How does a small protein grip a surface where oily and aromatic side chains lie among charges and hydroxyl groups? Covering the oily parts is favorable, but polar groups that lose their water need new partners. That is the problem posed by this site on allophanate hydrolase 2 subunit 1 from Moritella.

Target sequence, possibly one domain of the protein: MQYQLDMIGYDAIMIRFTDTDNTQLLPVIYTLNQQLKSAPNLSTVIIDIIPSYQTLLVSFNILNMEQHQLADKLHAYVKRLLNTASPKSNHASPNTVNLITIPVCYHESLAPDLESLSQYSALSINDIIQIHSSTIYSCYAIGFMPNFAYLGDVDKRIQIPRHAKPKDQVAAGSLGIADNQTAIYPKSSPGGWQIIGQSPAALNTLSVGCQVKFSAISLDEFNRYDQKADA

Starting 84-residue minibinder: MKKIKEIEFLIRNGNQLIIIFIEEDGQQLPPRSFIIEQSDDYSEMYKEIKKIVREVLKEYGIKNGDPIKVTNGPFILNVSELLE

Predicted complex (target, then binder):
Amino acid sequence: MQYQLDMIGYDAIMIRFTDTDNTQLLPVIYTLNQQLKSAPNLSTVIIDIIPSYQTLLVSFNILNMEQHQLADKLHAYVKRLLNTASPKSNHASPNTVNLITIPVCYHESLAPDLESLSQYSALSINDIIQIHSSTIYSCYAIGFMPNFAYLGDVDKRIQIPRHAKPKDQVAAGSLGIADNQTAIYPKSSPGGWQIIGQSPAALNTLSVGCQVKFSAISLDEFNRYDQKADA
Amino acid sequence: MKKIKEIEFLIRNGNQLIIIFIEEDGQQLPPRSFIIEQSDDYSEMYKEIKKIVREVLKEYGIKNGDPIKVTNGPFILNVSELLE
């Protein structure tokens, strides 16, 4: 397993893994994140740690340590983790994180791209909903929009490329697929993901390493969430 | 002048967007950043990101069709749209 450290400005260091699959990396990134957060000699230096698919971004207090000194310590932590040839139980497993269930309505009025996904995949709409909602997803990254959690892996049978041209407006709560990724838009924004449903639920804070399953609900149930929120 | 091969997006401290441009030889340009204000609609943030990326790509002579990898972004960036 290969990695490098990238200096990000003057007050952050990125740990980047360069040759390993995301599924194999997730436990390693999760474990490293936990070890760095609990490290006695770093806990007063590190301000924040942002895990992503193949990276950990470590923000730190430049008044407490120089960037080059932190880089040396980060090298030591990563090398120790990788050199302790892990039995499967040595890395903190994502299965120690609670399974989060999110309600989604896949009704056609909330799923403008579901018909075209059906044509693209040669699957019925009901089969697509069953495949998408029966999969347990892992959260690999939180995106540049707050609470935009990148979930994967979408079943290969229902994977579809992004739209060639992003839509000007994707509604908050919209559920999308893009290649092997699925996510809910936490707020309205432009976007190019194929929209196959919408969640009425208030945005939960998801974290890298958590597991998510979508629970299909009817349009009537979806509308009752909105009526309760207005009441 | 070296071309840009990769653009990376990161959020730090919960609300600071960082945009990192990486040249073909792996050298990193000075990052661009701004504070994400809370909003019910992130269309204006998306426009600002497009503007920043377009300005850097034009400065480096990037043309429509040049290959650029985009990582960790929750949006699809179509380079050809940015350069039109």

All structures and binding outcomes here come from computation, not experiment. Each candidate makes substitutions in the incumbent, the best binder so far, and is compared with it.

## Positions 12 and 45

Binder Arg12 forms a salt bridge with target Asp11 and a hydrogen bond to Ser59, while binder Met45 lies against target Phe144 and Met145. What does Arg12→Lys + Met45→Phe do?

Predicted binding is weaker. Lys12 keeps the salt bridge but loses the hydrogen bond, Phe45 only grazes target Phe144, and the binder shifts. Either lysine's more limited hydrogen bonding or the rigid ring could be responsible.

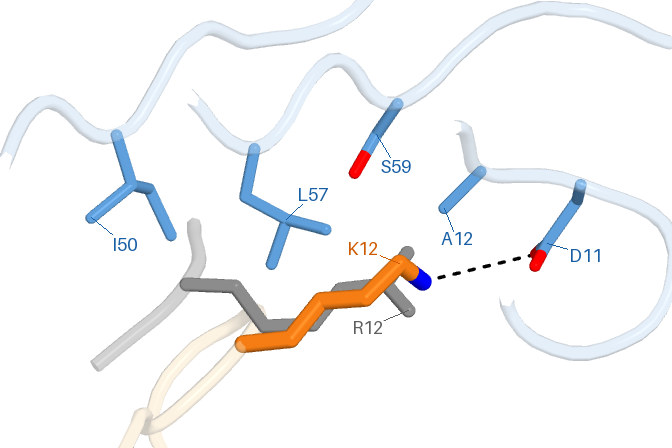
Arg12→Lys near target Asp11 and Ser59, with the old side chain gray, the new one orange and target residues blue. These views use one predicted model apiece and draw its polar contacts as dashes; the text goes by what most predictions agree on, which may be fewer bonds.

## Position 11

Binder Ile11 rests against target Gly143 and Met145. How does Ile11→Ala fare?

It is predicted to be deleterious. Ala11 touches target Phe144 in place of both former partners. A lone methyl group probably covers too little of this nonpolar loop.

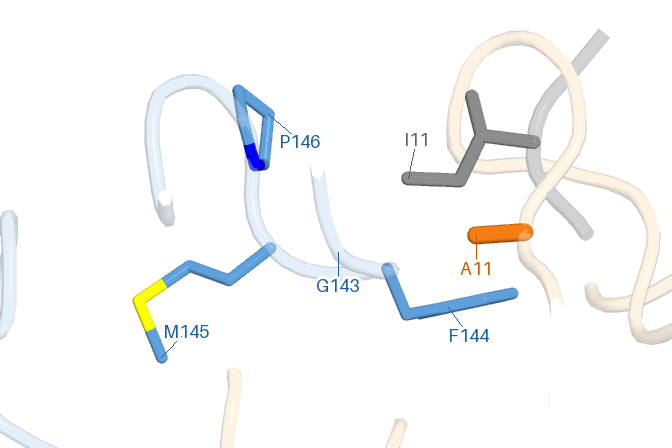
Ile11→Ala beside target Gly143, Phe144 and Met145.

## Positions 11 and 41

Ile11→Val + Asp41→Asn alters the same contact with target Gly143 and Met145, plus a binder residue touching target Ser188. What follows?

The candidate has weaker predicted binding. Val11, like alanine, contacts only target Phe144, suggesting that isoleucine's reach matters. However, Asn41 also has no lasting partner, and binder Asp40 loses its backbone hydrogen bond to target Ser188.

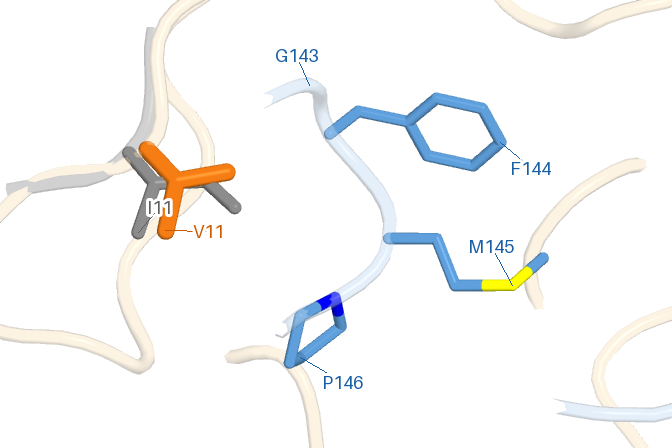
Ile11→Val with target residues Gly143 through Pro146.

## Position 43

Binder Ser43, in the first helix, sits against target Pro190. What is the effect of Ser43→Gln?

Predicted binding weakens. Gln43 still meets that proline, but the binder repositions, losing Ile11's contacts with target Gly143 and Met145 and Glu8's salt bridge with target Arg16. The larger side chain may be hard to accommodate in the original orientation.

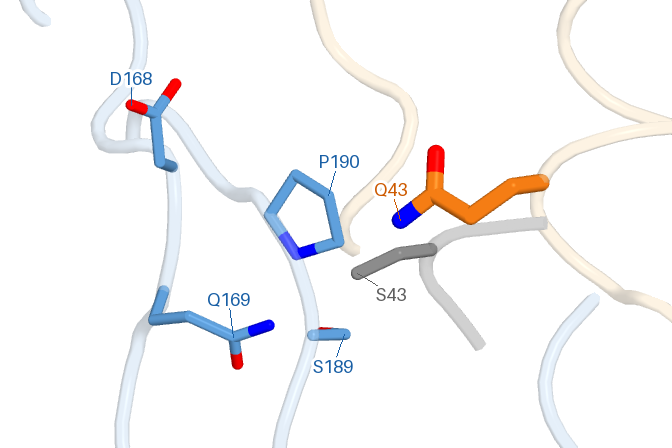
Ser43→Gln near target Asp168 and Pro190.

## Positions 11 and 74

Binder Ile11 touches target Gly143 and Met145, and the binder's loop residue Pro74 touches target Phe144. How does Ile11→Thr + Pro74→Phe compare?

The pair is predicted to be deleterious. Phe74 reaches target Met145, Phe148 and Tyr150, but the binder moves and Thr11 meets only Phe144. The new aromatic contacts may not make up for shortening Ile11 again.

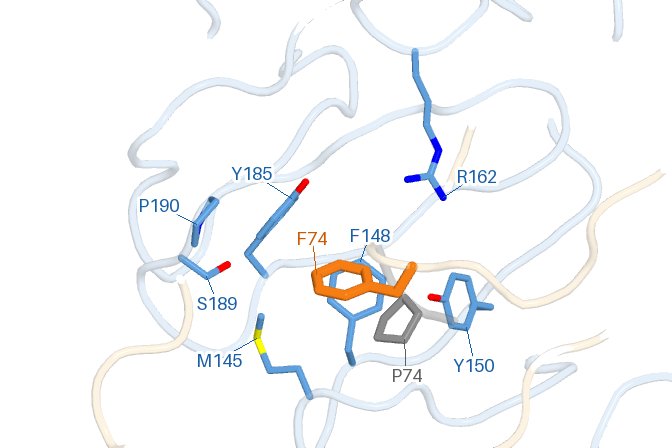
Pro74→Phe among target Met145, Phe148 and Tyr150.

## Positions 72 and 73

Binder Asn72 hydrogen-bonds to target Ser52, and binder Gly73 lightly brushes target Tyr150. What comes of Asn72→Ile + Gly73→Pro?

Predicted binding is much weaker. Ile72 leans on target Tyr53, Pro73 makes only glancing contacts, and binder Ile11 loses its usual partners. Proline may deny the loop a shape that glycine allows, though isoleucine's bulk could also contribute.

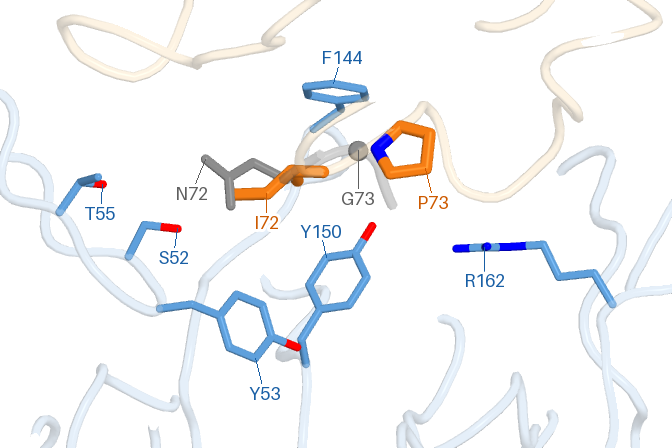
Asn72→Ile + Gly73→Pro near target Ser52, Tyr53 and Tyr150.

## Positions 42 and 73

Binder Tyr42 covers target Met145, Pro146 and Lys187 and makes a backbone hydrogen bond with Ser188, while binder Gly73 skims target Tyr150. What does Tyr42→Ala + Gly73→Val bring?

The substitutions are predicted to be strongly deleterious. Ala42 retains only target Lys187, although Val73 gains a backbone hydrogen bond to target Tyr150. Removing the broad ring is a plausible cause, but so is replacing the glycine.

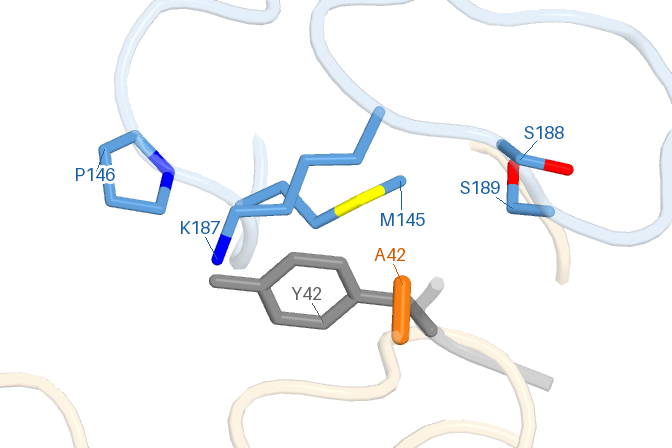
Tyr42→Ala beside target Met145, Pro146, Lys187 and Ser188.

## Position 8

Binder Glu8, on the first strand, forms a salt bridge with target Arg16. What happens with Glu8→Gln?

Predicted binding is stronger, and this candidate becomes the incumbent. Gln8 gives up the salt bridge and hydrogen-bonds to target Thr55. A neutral amide can both donate and accept hydrogen bonds and costs less to bury than a carboxylate, which may suit this spot.

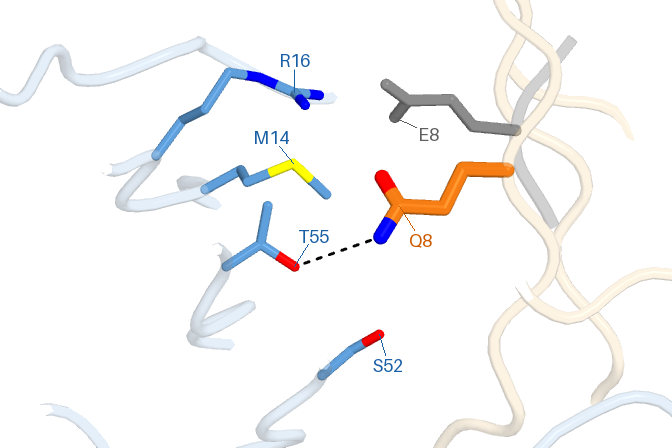
Glu8→Gln near target Arg16, Ser52 and Thr55.

## Positions 73 and 76

In the incumbent, Gly73 has a backbone hydrogen bond to target Tyr150, and Ile76 lies against target Arg162 and Pro166. How does Gly73→Trp + Ile76→Ala turn out?

This pair gives much weaker predicted binding. Trp73 scarcely reaches target Tyr150, and the binder resettles with Ala76 against target Phe148, Tyr185 and Trp193. All three replacements of Gly73 fare badly, suggesting a need for glycine, although none is tested alone.

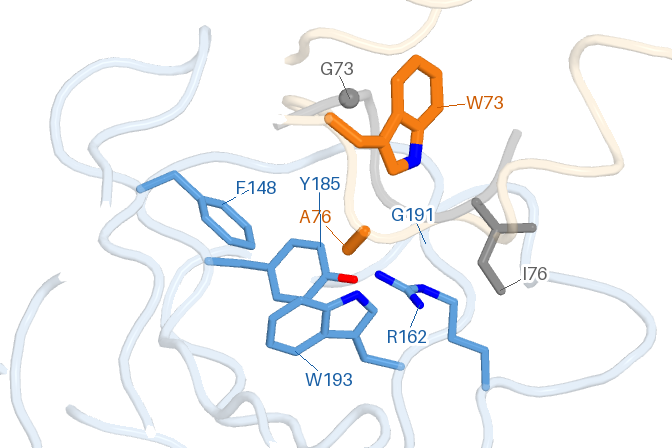
Ile76→Ala + Gly73→Trp near target Phe148, Arg162 and Trp193, with the old binder laid onto the new pose.

## Positions 28 and 72

Binder Gln28 touches target Asp6. Binder Asn72 hydrogen-bonds to target Ser52, rests on Tyr150 and makes backbone hydrogen bonds with Phe144 and Tyr150. What results from Gln28→Lys + Asn72→Ala?

The combination is predicted to be beneficial, and both substitutions carry forward. Lys28 forms a salt bridge with target Asp6, despite the like charge of target Arg16 nearby. Ala72 loses only the Ser52 bond, so asparagine's amide appears dispensable. Either substitution could supply the gain.

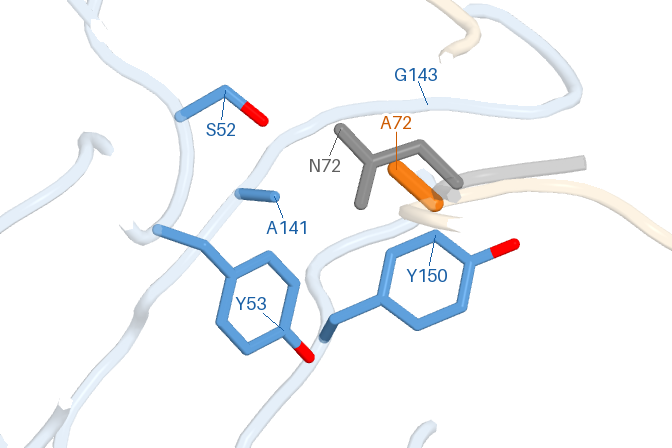
Asn72→Ala near target Ser52, Tyr53 and Tyr150.

## Positions 13 and 16

Binder Asn13 has a backbone hydrogen bond to target Asp48, while binder Gln16, on the second strand, has no consistent partner. Where does Asn13→Lys + Gln16→Leu lead?

It leads to stronger predicted binding and a new incumbent. Lys13 hardly reaches target Ile47, but Leu16 settles against target Phe144. Elsewhere, binder Glu6 pairs with target Arg16, and binder Ile11 adds target Ile142. Covering the aromatic ring with leucine is a likely benefit, though not isolated here.

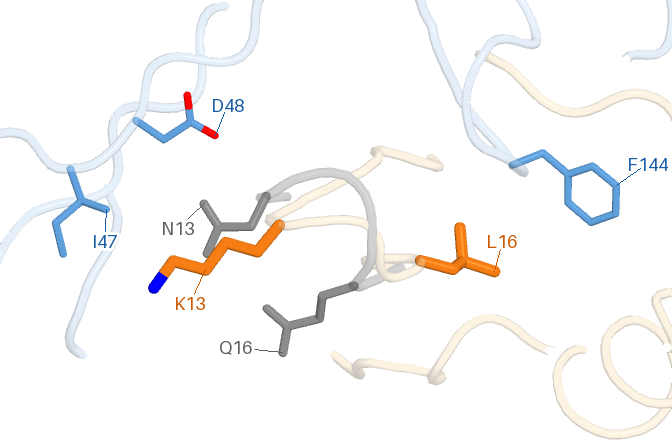
Asn13→Lys + Gln16→Leu with target Ile47, Asp48 and Phe144.

## Positions 17 and 74

Binder Leu17 grazes target Leu57. Binder Pro74 now nestles among target Phe144, Phe148 and Tyr185, with a backbone hydrogen bond to Gly192. What does Leu17→Met + Pro74→Val do?

The pair is predicted to be neutral, so the incumbent stays. Met17 meets target Leu57, and Val74 trades target Tyr185 for Trp193 while keeping the backbone bond. Three other binder residues lose contact with target Phe144, so gains and losses may cancel.

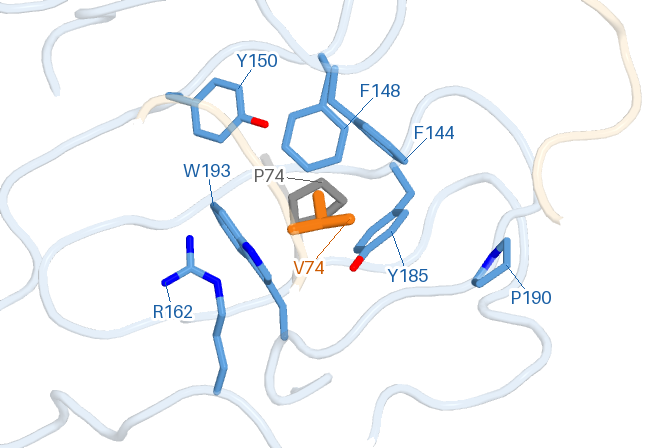
Pro74→Val among target Phe144, Phe148, Tyr185 and Trp193.

## Positions 10 and 31

Binder Leu10 lies against target Ile50 and Leu57, and binder Pro31 against target Ile8. How does Leu10→Gln + Pro31→Leu fare?

Predicted binding is weaker. Gln10 leaves its hydrophobic partners for target Ser52 and a hydrogen bond to Thr55, while Leu31 touches target Asp6 and Ile8. Binder Gln8 loses its bond to target Ser52. The new polar contact probably repays too little of the lost packing, though Leu31 may share responsibility.

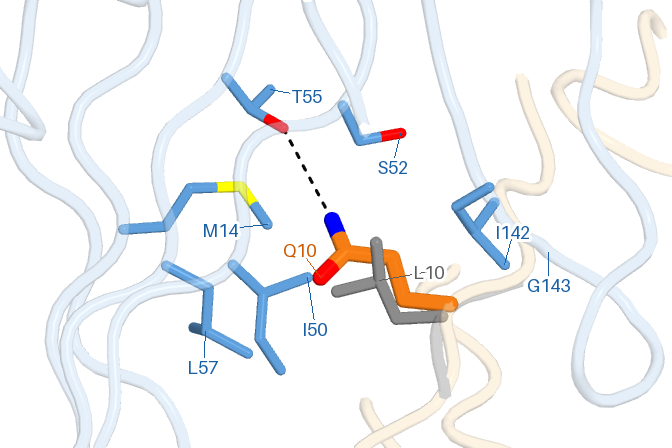
Leu10→Gln near target Ile50, Ser52, Thr55 and Leu57.

## Positions 16 and 43

Binder Leu16 rests on target Phe144, and binder Ser43 now just brushes target Asp168 and Pro190. What follows from Leu16→Met + Ser43→Thr?

These substitutions are predicted to be strongly deleterious. Met16 finds no stable partner, Thr43 only skims target Pro190, and the binder shifts. Flexible methionine may fit the ring less well than leucine, and enlarging Ser43 may again disturb the orientation.

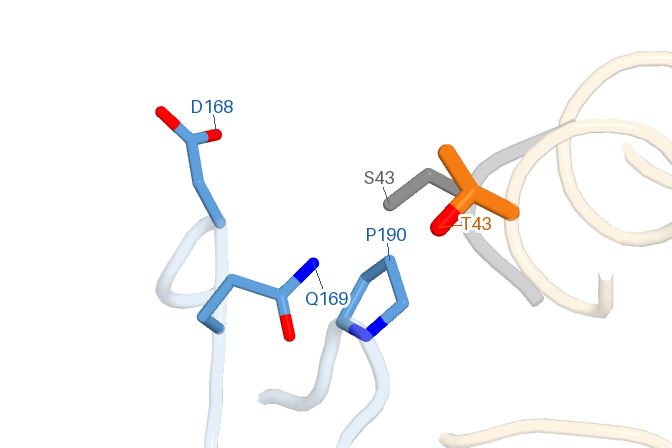
Ser43→Thr near target Asp168, Gln169 and Pro190.

## Positions 16 and 19

On the binder's second strand, Leu16 contacts target Phe144 and Ile19 contacts target Ile8. What is the effect of Leu16→Gln + Ile19→Leu?

Predicted binding becomes much weaker. Neither new side chain stays in contact with the target. The result supports a role for Leu16, but even the isomeric swap at position 19 loses a contact and may add to the cost.

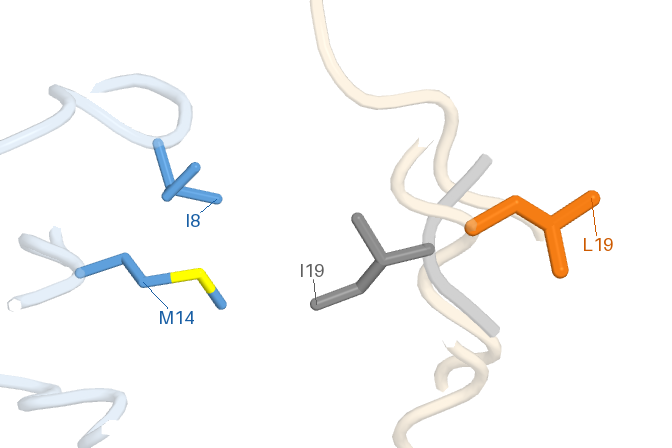
Ile19→Leu beside target Ile8 and Met14.

## What the predictions favor

The best design carries Glu8→Gln + Asn13→Lys + Gln16→Leu + Gln28→Lys + Asn72→Ala. Its modelled interface is confident, and its predicted binding is much stronger than the starting design's.

Final sequence: MKKIKEIQFLIRKGNLLIIIFIEEDGQKLPPRSFIIEQSDDYSEMYKEIKKIVREVLKEYGIKNGDPIKVTAGPFILNVSELLE

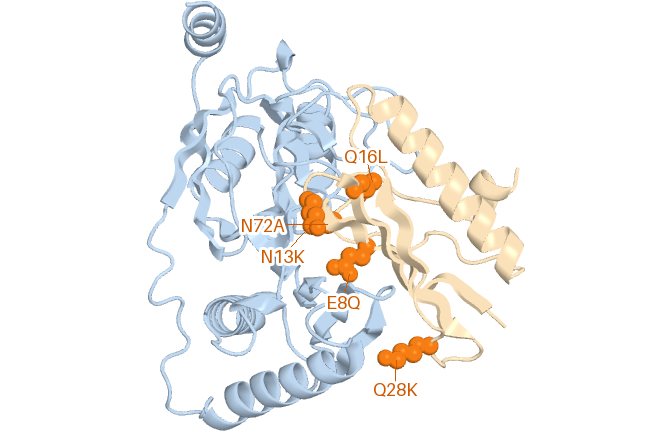
The final complex, with the target pale blue, the binder pale orange and side chains that differ from the start as orange spheres.

The predictions favor hydrophobic coverage of the target loop around Phe144. Binder Ile11 spans target Ile142 through Pro146, with binder Leu16 and Tyr42 also meeting Phe144. Binder position 74 suits a compact nonpolar residue, proline or valine, among the target's aromatic rings. On the target's strands, binder Leu10 covers Ile50 and Leu57, and binder Ile19 covers Ile8.

Among polar contacts, the predictions prefer neutral glutamine at binder position 8, facing target Ser52 and Thr55. The best design also pairs binder Glu6, Arg12 and Lys28 with target Arg16, Asp11 and Asp6, respectively, and binder Ala72 and Gly73 hydrogen-bond through their backbone to target Tyr150.

The clearest things to avoid are shortening binder Ile11 and enlarging binder Ser43, each predicted to be deleterious alone. Evidence from paired substitutions also argues against replacing binder Gly73, Leu16 or Tyr42, or putting a polar side chain at position 10.